# A nanobody against the helical face of a glutamyl-tRNA reductase dimerisation domain

An arginine projecting from one helix gave this site its character, offering a positive charge, a hydrocarbon stem and a backbone available for hydrogen bonding. It belonged to the target, a tetrapyrrole biosynthesis glutamyl-tRNA reductase dimerisation domain-containing protein from Actinomycetes.

Target sequence: MAAFGAAQRAAHVAPTVVALRTMAADVVAGEIARLDGRLPDLDEKQRAEIAQTVRRVVDKLLHAPTVRVKQLASEPGGAGYADALRELFDLDPQTVAAVSRADLNDPNRGRS

Starting nanobody: QVQLVESGGGMVQPGGSLRLSCAASGFTFSTGVEHWVRRAPGKGPEWVSTINIILGDIYYADSVKGRFTISRDNAKNTLYLQMNSLKPEDTALYYCAKVSPSGGGPGGGKYYWGQGTQVTVSS

Co-folded model of the target and the binder:
């Protein structure tokens, strides 16, 4: 069924986009923390405007690839583009599940 | 000392609603990216939803889209999952997760998990 195939491909792409945006958020948070350390005397408005500018740059750069990978994924053979994004950015498409597997597989062993 | 505590789980009939909460404390950093993940009996973890307040994104797994709503109260540092139209297949232990910053780069940051809150949907 065509609807089934498209839904399966879309489900494959969603974890990749989530992982990409999570990595991007990590980069933004790191750069804002660096800014705070270098310019601790920025007032709240100045800091907020800079942080917003950084976020907008990231949004603008990632928007087109995100839209494009979703579009291509609905075509036969299009799942390969999500795989390419994962490889190029070294993403984990199972970010929530795979990254935390060690923590979930080792609960209550008495270690922090 | 960081801590994530989930609450709001319980037993409910099919078609019912629950609101899960995840209260965060002890974090000295913020990434603004938080997830809900569930583990059904005998199954591995399944991603449910993500909120990314840094970039303004919200994502849902196809299996819950339209029924579940993720949200956050920044003043209370609390993450929510509103679950409507619950089905027996939603029965699971629900965990929240928060990601620490790594400064970017491959592999992302470290994940912190709560102990989970049980949701049981049955007649």
């Amino acid at each position: 069924m065509a609807a089934f195939g498209a839904a399966q491909r879309a489900a494959h792409v969603a974890p990749t986009v989530v992982a990409l945006r999570t990595m991007a958020a990590d980069v933004v948070a790191g750069e804002i923390a660096r800014l705070d350390g270098r310019l601790p005397d920025l007032d709240e408005k100045q800091r907020a405007e800079i942080a917003q500018t950084v976020r907008r740059v990231v949004d603008k750069l990632l928007h087109a690839p995100t839209v494009r990978v979703k579009q291509l994924a609905s075509e036969p053979g299009g799942a390969g583009y999500a795989d390419a994004l994962r490889e190029l950015f070294d993403l984990d498409p199972q970010t929530v599940a795979a990254v935390s597997r060690a923590d979930l597989n080792d609960p209550n062993r008495g270690r922090s | 000392q960081v801590q994530l505590v989930e609450s709001g789980g319980g037993m409910v009939q099919p078609g019912g609603s629950l609101r899960l909460s995840c209260a965060a404390s002890g974090f000295t950093f913020s990434t603004g990216v938080e997830h809900w993940v569930r583990r059904a009996p005998g199954k591995g973890p399944e991603w449910v939803s993500t909120i990314n307040i840094i970039l303004g994104d919200i994502y849902y797994a196809d299996s819950v889209k339209g029924r579940f709503t993720i949200s956050r109260d920044n003043a209370k540092n609390t993450l929510y999952l509103q679950m409507n139209s619950l089905k027996p297949e939603d029965t699971a232990l629900y965990y929240c997760a928060k990601v620490s910053p790594s400064g970017g780069g491959p592999g992302g940051g470290k994940y912190y998990w709560g102990q989970g809150t049980q949701v049981t949907v049955s007649s």

The structures were computed, and every statement about binding is a prediction drawn from scoring a modelled interface, not a measurement. Numbering runs sequentially along each chain and follows no antibody scheme.

In the starting design, the nanobody's CDR2 loop surrounded target Arg21 with Asn52, Leu55 and Asp57, while CDR3 hydrogen-bonded to target Asp26. Each variant carried mutations in the binder and was compared with the reference, the best design up to that point.

## 1. p.His35Met, p.Asp57Gln, p.Gly103Arg

The variant carrying p.His35Met, p.Asp57Gln and p.Gly103Arg was a far poorer predicted binder. Binder His35 had rested against target Val96, and binder Asp57 had formed a salt bridge with target Arg21. Neutral glutamine cannot preserve that charge pair, a plausible cost, although no reliable complex emerged.

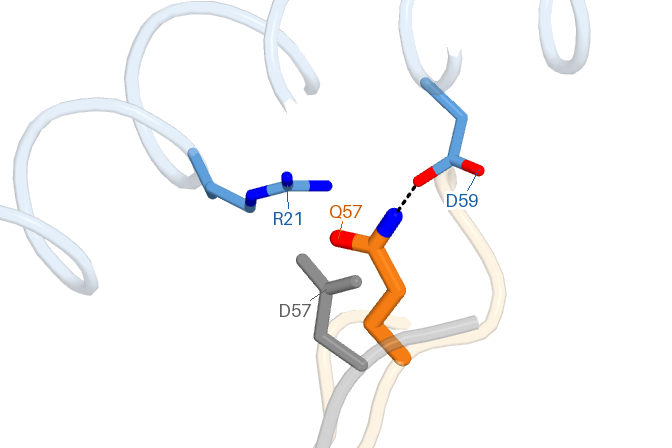
The p.Asp57Gln mutation, with the old side chain gray, the new one orange, and target Arg21 and Asp59 blue. Dashes in these pictures mark polar contacts in a single prediction; the discussion ignores those that don't recur across predictions.

## 2. p.Thr50Ala, p.Ile54Tyr, p.Tyr59Arg

Together, p.Thr50Ala, p.Ile54Tyr and p.Tyr59Arg were predicted to diminish binding greatly. The original side chains had covered target Val17, Val18, Ala25 and Val28. The new arrangement was uncertain, but arginine seemed ill suited to replace a ring lying against valines.

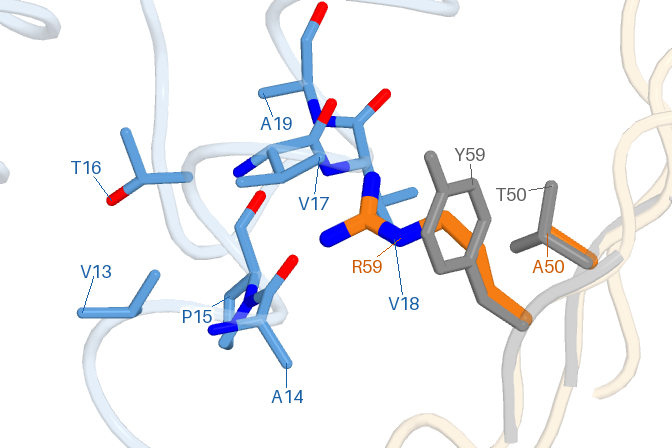
Mutations p.Tyr59Arg and p.Thr50Ala, laid onto the reference pose near target Val17 and Val18.

## 3. p.His35Glu, p.Asp57Tyr, p.Gly104Leu

With p.His35Glu, p.Asp57Tyr and p.Gly104Leu, the nanobody was far inferior by the score and could not be placed reliably. The charge partner of target Arg21 was gone, and leucine may have distorted the backbone through which binder Gly104 had hydrogen-bonded to target Asp26.

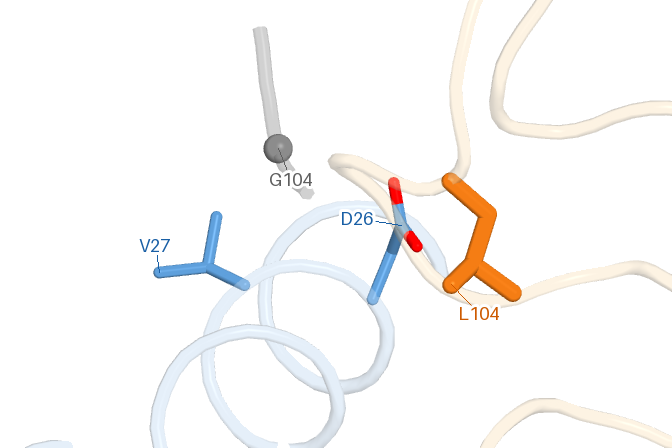
Mutation p.Gly104Leu, laid onto the reference pose beside target Asp26 and Val27.

## 4. p.Ser30Thr, p.Ile54Val, p.Leu55His

The p.Ser30Thr, p.Ile54Val and p.Leu55His variant was expected to be a much weaker binder. Binder Ser30 had been peripheral, whereas Ile54 and Leu55 had covered a patch including target Ala24, Ala25, Val28 and Val58. No dependable pose resulted, perhaps because shorter or more polar side chains covered it poorly.

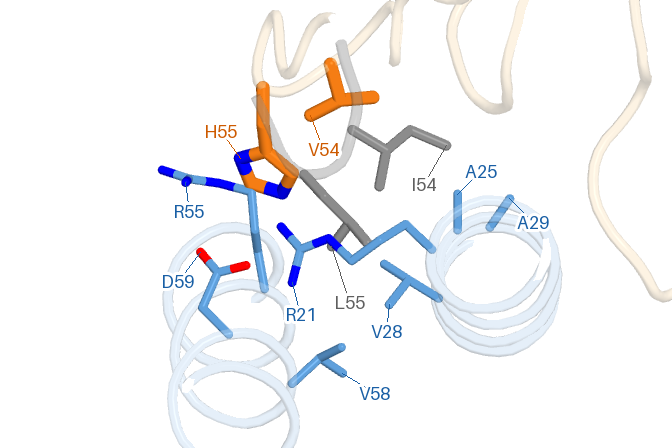
Mutations p.Leu55His and p.Ile54Val, overlaid on the reference pose with target Arg21, Ala25, Val28 and Val58.

## 5. p.Thr50Trp, p.Gly108His

Pairing p.Thr50Trp with p.Gly108His gave a much poorer predicted binder, of uncertain orientation. Binder Thr50 had sat against target Val18, where an indole may have lacked room, while binder Gly108 had only grazed target Asp26.

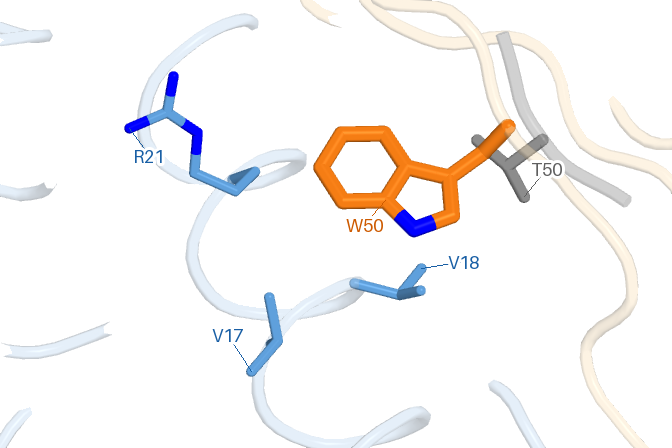
Mutation p.Thr50Trp beside target Val17, Val18 and Arg21.

## 6. p.Val33Ile, p.Pro101Tyr, p.Tyr111Ile

The combination of p.Val33Ile, p.Pro101Tyr and p.Tyr111Ile was inferior by the score. In a shifted pose, binder position 33 lost target Thr22, and position 111 traded target Thr95 for Ala98. The new Tyr101 leaned on target Asp26, which lost a hydrogen bond to binder Ser102. Packing gained elsewhere apparently did not compensate.

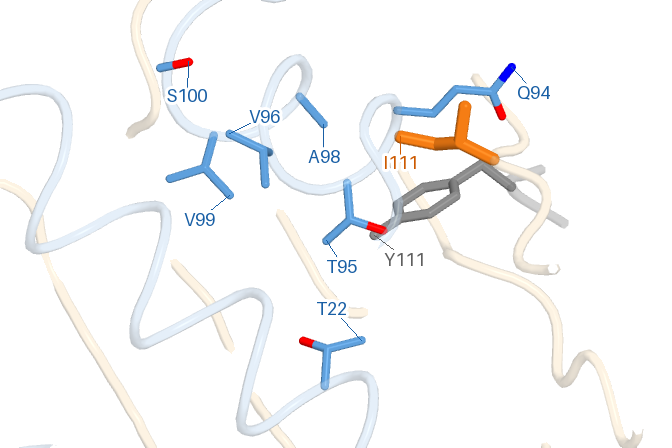
Mutation p.Tyr111Ile with target Gln94, Thr95 and Ala98.

## 7. p.Asn52Pro, p.Ser100Thr

Introducing p.Asn52Pro and p.Ser100Thr was predicted to diminish binding sharply. Binder Asn52 had hydrogen-bonded to the backbone of target Arg21. Proline offers no donor and may also have bent CDR2, though the model was too uncertain to show this.

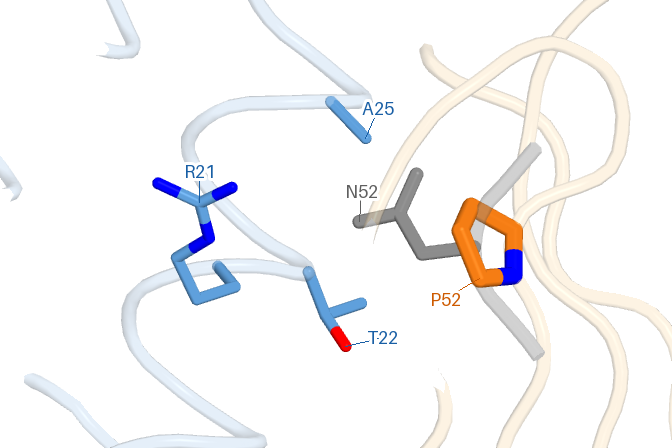
Mutation p.Asn52Pro, laid onto the reference pose by target Arg21, Thr22 and Ala25.

## 8. p.Ile53Gly, p.Val99Arg, p.Pro106Leu

The variant carrying p.Ile53Gly, p.Val99Arg and p.Pro106Leu was expected to be a stronger binder and became the reference. Binder Val99 had made no lasting contact, but Arg99 formed salt bridges with target Asp26 and Asp92, lay against Thr22 and hydrogen-bonded to Thr95. As the pose shifted, binder Tyr111 also gained a hydrogen bond to target Thr95, while binder Ser102 lost its bonds to target Asp26.

Neither Gly53 nor Leu106 engaged the target steadily. A long cationic side chain between the carboxylates was therefore the likeliest explanation, although it was not tested alone.

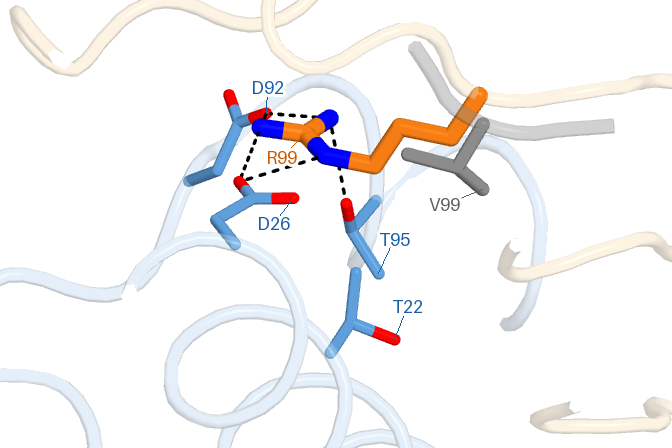
Mutation p.Val99Arg among target Thr22, Asp26, Asp92 and Thr95.

## 9. p.Leu55Tyr, p.Tyr111Asn

Adding p.Leu55Tyr and p.Tyr111Asn produced a poorer predicted binder. Binder Tyr55 hydrogen-bonded to the backbone of target Arg55, but the short Asn111 gave up the ring's contacts with target Gln94 and Thr95. The pose moved, and binder Arg99 lost its bridge to target Asp92. These losses probably outweighed the gain.

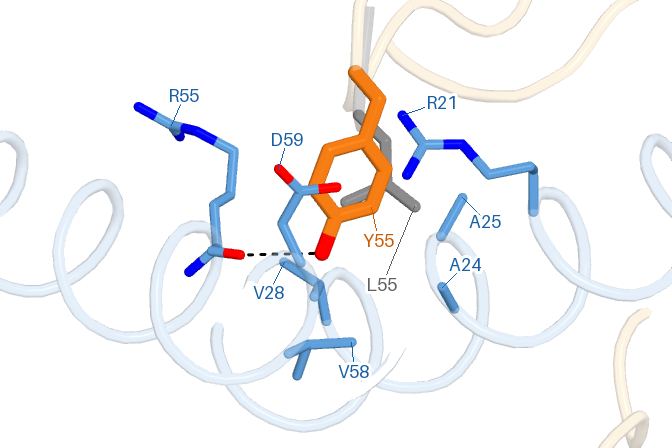
Mutation p.Leu55Tyr with target Arg21, Ala24, Val28, Arg55 and Asp59.

## 10. p.Val33Trp, p.Asn52Tyr, p.Leu55Trp

The aromatic set p.Val33Trp, p.Asn52Tyr and p.Leu55Trp was far inferior by the score. The replaced residues had fitted against target Arg21 and Thr22. Large rings may have crowded this stretch of helix, and no credible placement was found.

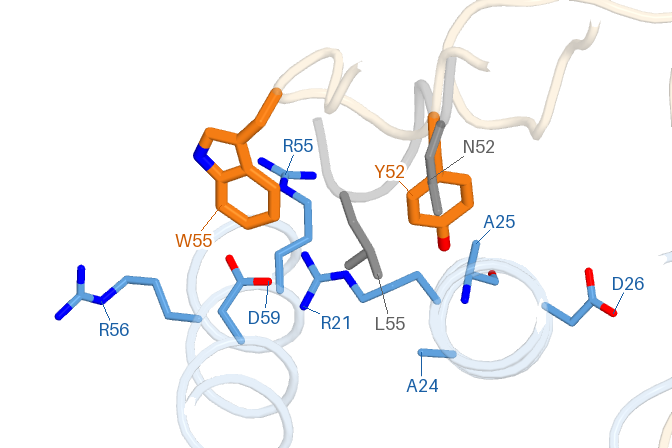
Mutations p.Leu55Trp and p.Asn52Tyr, overlaid on the reference pose near target Arg21, Ala24 and Ala25.

## 11. p.Tyr59Trp, p.Tyr111Ala

With p.Tyr59Trp and p.Tyr111Ala, the nanobody was expected to be a far weaker binder. Its geometry was unresolved, but alanine could not supply tyrosine's hydrogen bond to target Thr95, and tryptophan may have fitted less well over target Val17 and Val18.

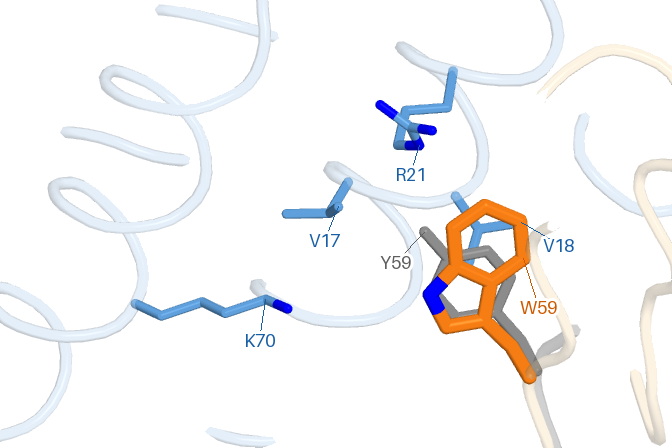
Mutation p.Tyr59Trp beside target Val17, Val18, Arg21 and Lys70.

## 12. p.Ile54Tyr, p.Leu55Glu

The adjacent mutations p.Ile54Tyr and p.Leu55Glu were predicted to diminish binding severely, and left no trustworthy pose. Although target Arg21 was nearby, glutamate replaced a leucine that also touched target Ala24 and Val58, where burying a charge would probably be costly.

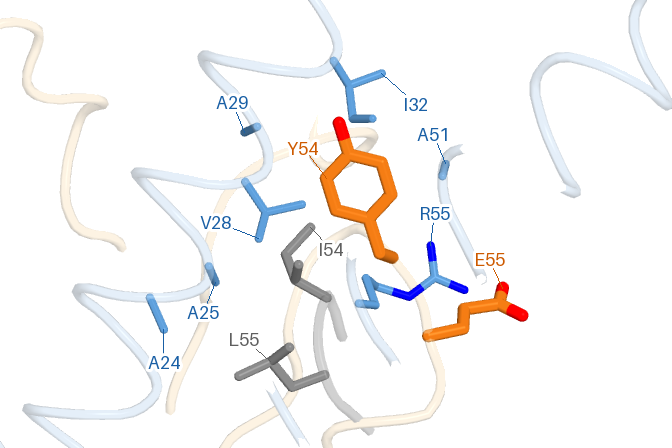
Mutations p.Ile54Tyr and p.Leu55Glu with target Ala24, Ala25, Val28 and Arg55.

## 13. p.His35Phe, p.Leu55Lys, p.Asp57Lys

Combining p.His35Phe, p.Leu55Lys and p.Asp57Lys made a much poorer predicted binder. Both lysines replaced partners of target Arg21, suggesting repulsion where there had been packing and a salt bridge. The new contacts could not be established.

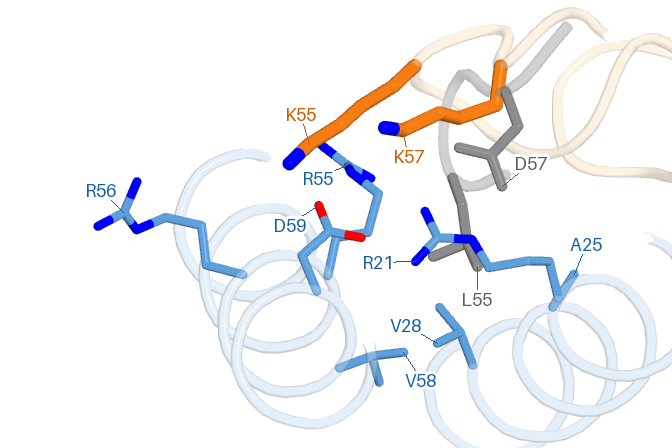
Mutations p.Leu55Lys and p.Asp57Lys, laid onto the reference pose near target Arg21, Arg55 and Asp59.

## 14. p.Val33Lys, p.Asn52Ala, p.Gly109Tyr

The p.Val33Lys, p.Asn52Ala and p.Gly109Tyr variant was greatly inferior by the score, with no settled orientation. Alanine removed the amide that had bonded to the backbone of target Arg21, and lysine brought length and charge to the position facing target Thr22. Either could have contributed.

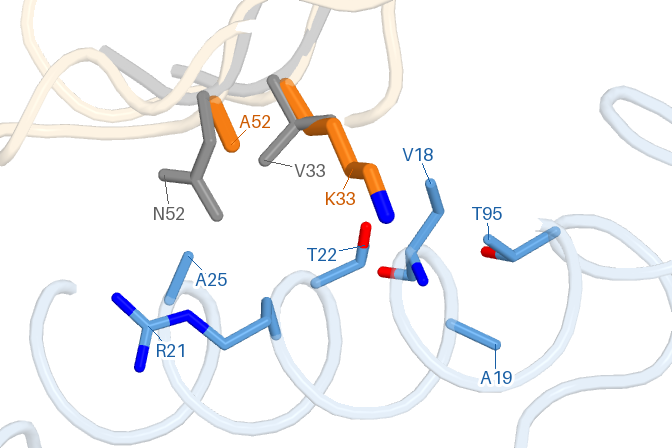
Mutations p.Val33Lys and p.Asn52Ala, overlaid on the reference pose by target Arg21 and Thr22.

## 15. p.Gly53Ile, p.Pro101Phe

Together, p.Gly53Ile and p.Pro101Phe were predicted to boost binding, and both passed into the reference. The restored Ile53 made no persistent contact. Binder Phe101 met target Ala29, as proline had, and some packing against target Ala14, Val17 and Val18 disappeared. The contacts thus did not explain the gain, though a broader nonpolar surface at 101 or a less flexible CDR2 might have helped.

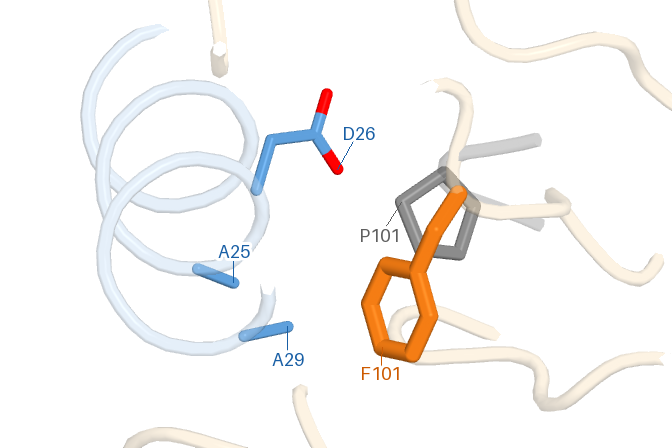
Mutation p.Pro101Phe beside target Ala25, Asp26 and Ala29.

## 16. p.Ile54Trp, p.Tyr59Val, p.Arg99His

The variant bearing p.Ile54Trp, p.Tyr59Val and p.Arg99His was expected to be a much weaker binder. Binder Trp54 extended to target Ile32 and Arg55, but the pose shifted and neighbouring Leu55 lost packing. Binder Val59 no longer reached target Val18, and His99 kept neither salt bridge, presumably being too short and mostly uncharged.

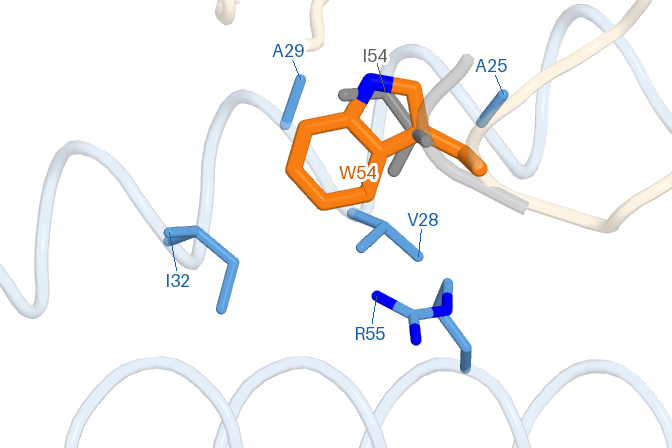
Mutation p.Ile54Trp with target Ala25, Val28, Ala29, Ile32 and Arg55.

## 17. p.Ile54Phe, p.Asp57Glu, p.Gly105Tyr

Introducing p.Ile54Phe, p.Asp57Glu and p.Gly105Tyr yielded a far poorer predicted binder that lacked a reliable pose. Glutamate kept the charge that had paired with target Arg21, so its extra length, or either new ring, may have spoiled the fit.

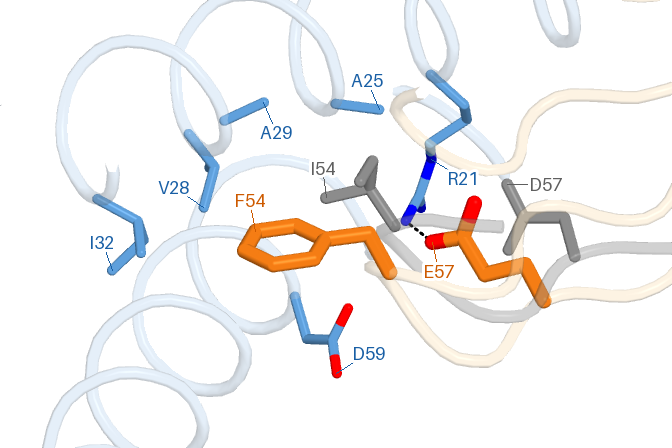
Mutations p.Ile54Phe and p.Asp57Glu near target Arg21, Ala25 and Val28.

## 18. p.His35Phe, p.Ile54Phe, p.Gly105Met

The set p.His35Phe, p.Ile54Phe and p.Gly105Met was far inferior by the score. Binder Phe35 settled against target Val99, while binder Phe54 lost target Ala25 but gained a backbone hydrogen bond with target Arg55. Binder Met105 made no steady contact. Further interactions appeared elsewhere, so the contacts left the large decline unexplained.

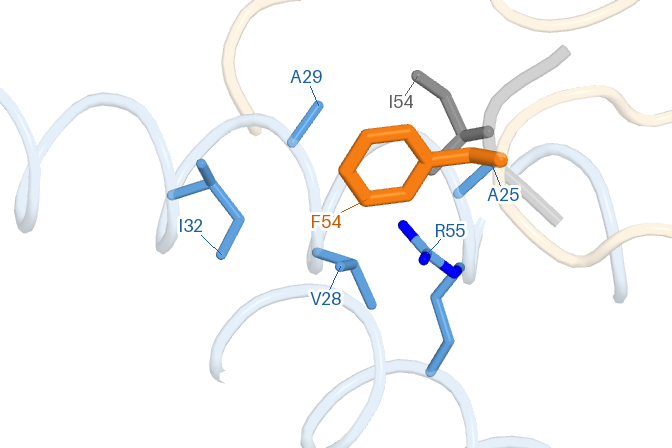
Mutation p.Ile54Phe beside target Ala25, Val28, Ala29 and Arg55.

## 19. p.Val33Ile, p.Arg99Glu, p.Gly105Leu

Combining p.Val33Ile, p.Arg99Glu and p.Gly105Leu was predicted to diminish binding greatly. No convincing complex was modelled, but glutamate would probably be repelled by target Asp26 and Asp92, the carboxylates that binder Arg99 had bridged.

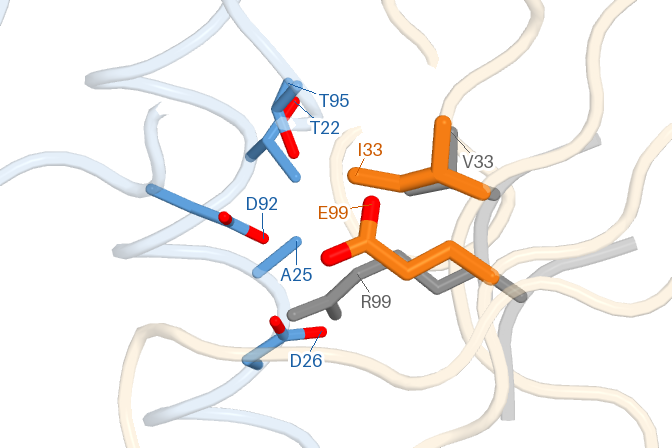
Mutations p.Arg99Glu and p.Val33Ile with target Thr22, Asp26 and Asp92.

## What the target asked of a binder

Variant 15 was the best overall, differing from the start by p.Val99Arg, p.Pro101Phe and p.Pro106Leu. It was a far better predicted binder than the start, with an interface modelled at moderate confidence.

Final sequence: QVQLVESGGGMVQPGGSLRLSCAASGFTFSTGVEHWVRRAPGKGPEWVSTINIILGDIYYADSVKGRFTISRDNAKNTLYLQMNSLKPEDTALYYCAKRSFSGGGLGGGKYYWGQGTQVTVSS

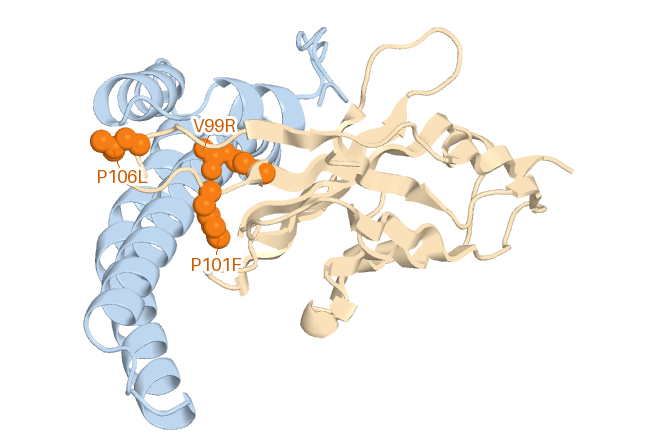
The final complex, with the target pale blue, the binder pale orange and side chains differing from the start as orange spheres.

Because mutations always came in groups, the preferences of single positions remained inferences. The predictions favored complementary charges, with binder Asp57 opposite target Arg21 and binder Arg99 between target Asp26 and Asp92. They also favored the compact amide of binder Asn52 against the backbone of target Arg21.

Around these polar anchors, they favored modest aliphatic side chains: binder Val33 on target Thr22, and binder Ile54 and Leu55 over the alanine- and valine-rich patch. Rings suited the flanks, with binder Tyr59 on target Val18, binder Phe101 on target Ala29 and binder Tyr111 on target Gln94 and Thr95. Framework residues Pro45, Glu46, Trp47 and Trp113 completed the interface along target Ala98 to Leu104.

The predictions disfavored variants that removed or reversed the anchoring charges, shortened binder Tyr111, placed a charge at binder position 55, or crowded the helix with rings at binder positions 33, 52, 54 or 55, even when a larger side chain added contacts.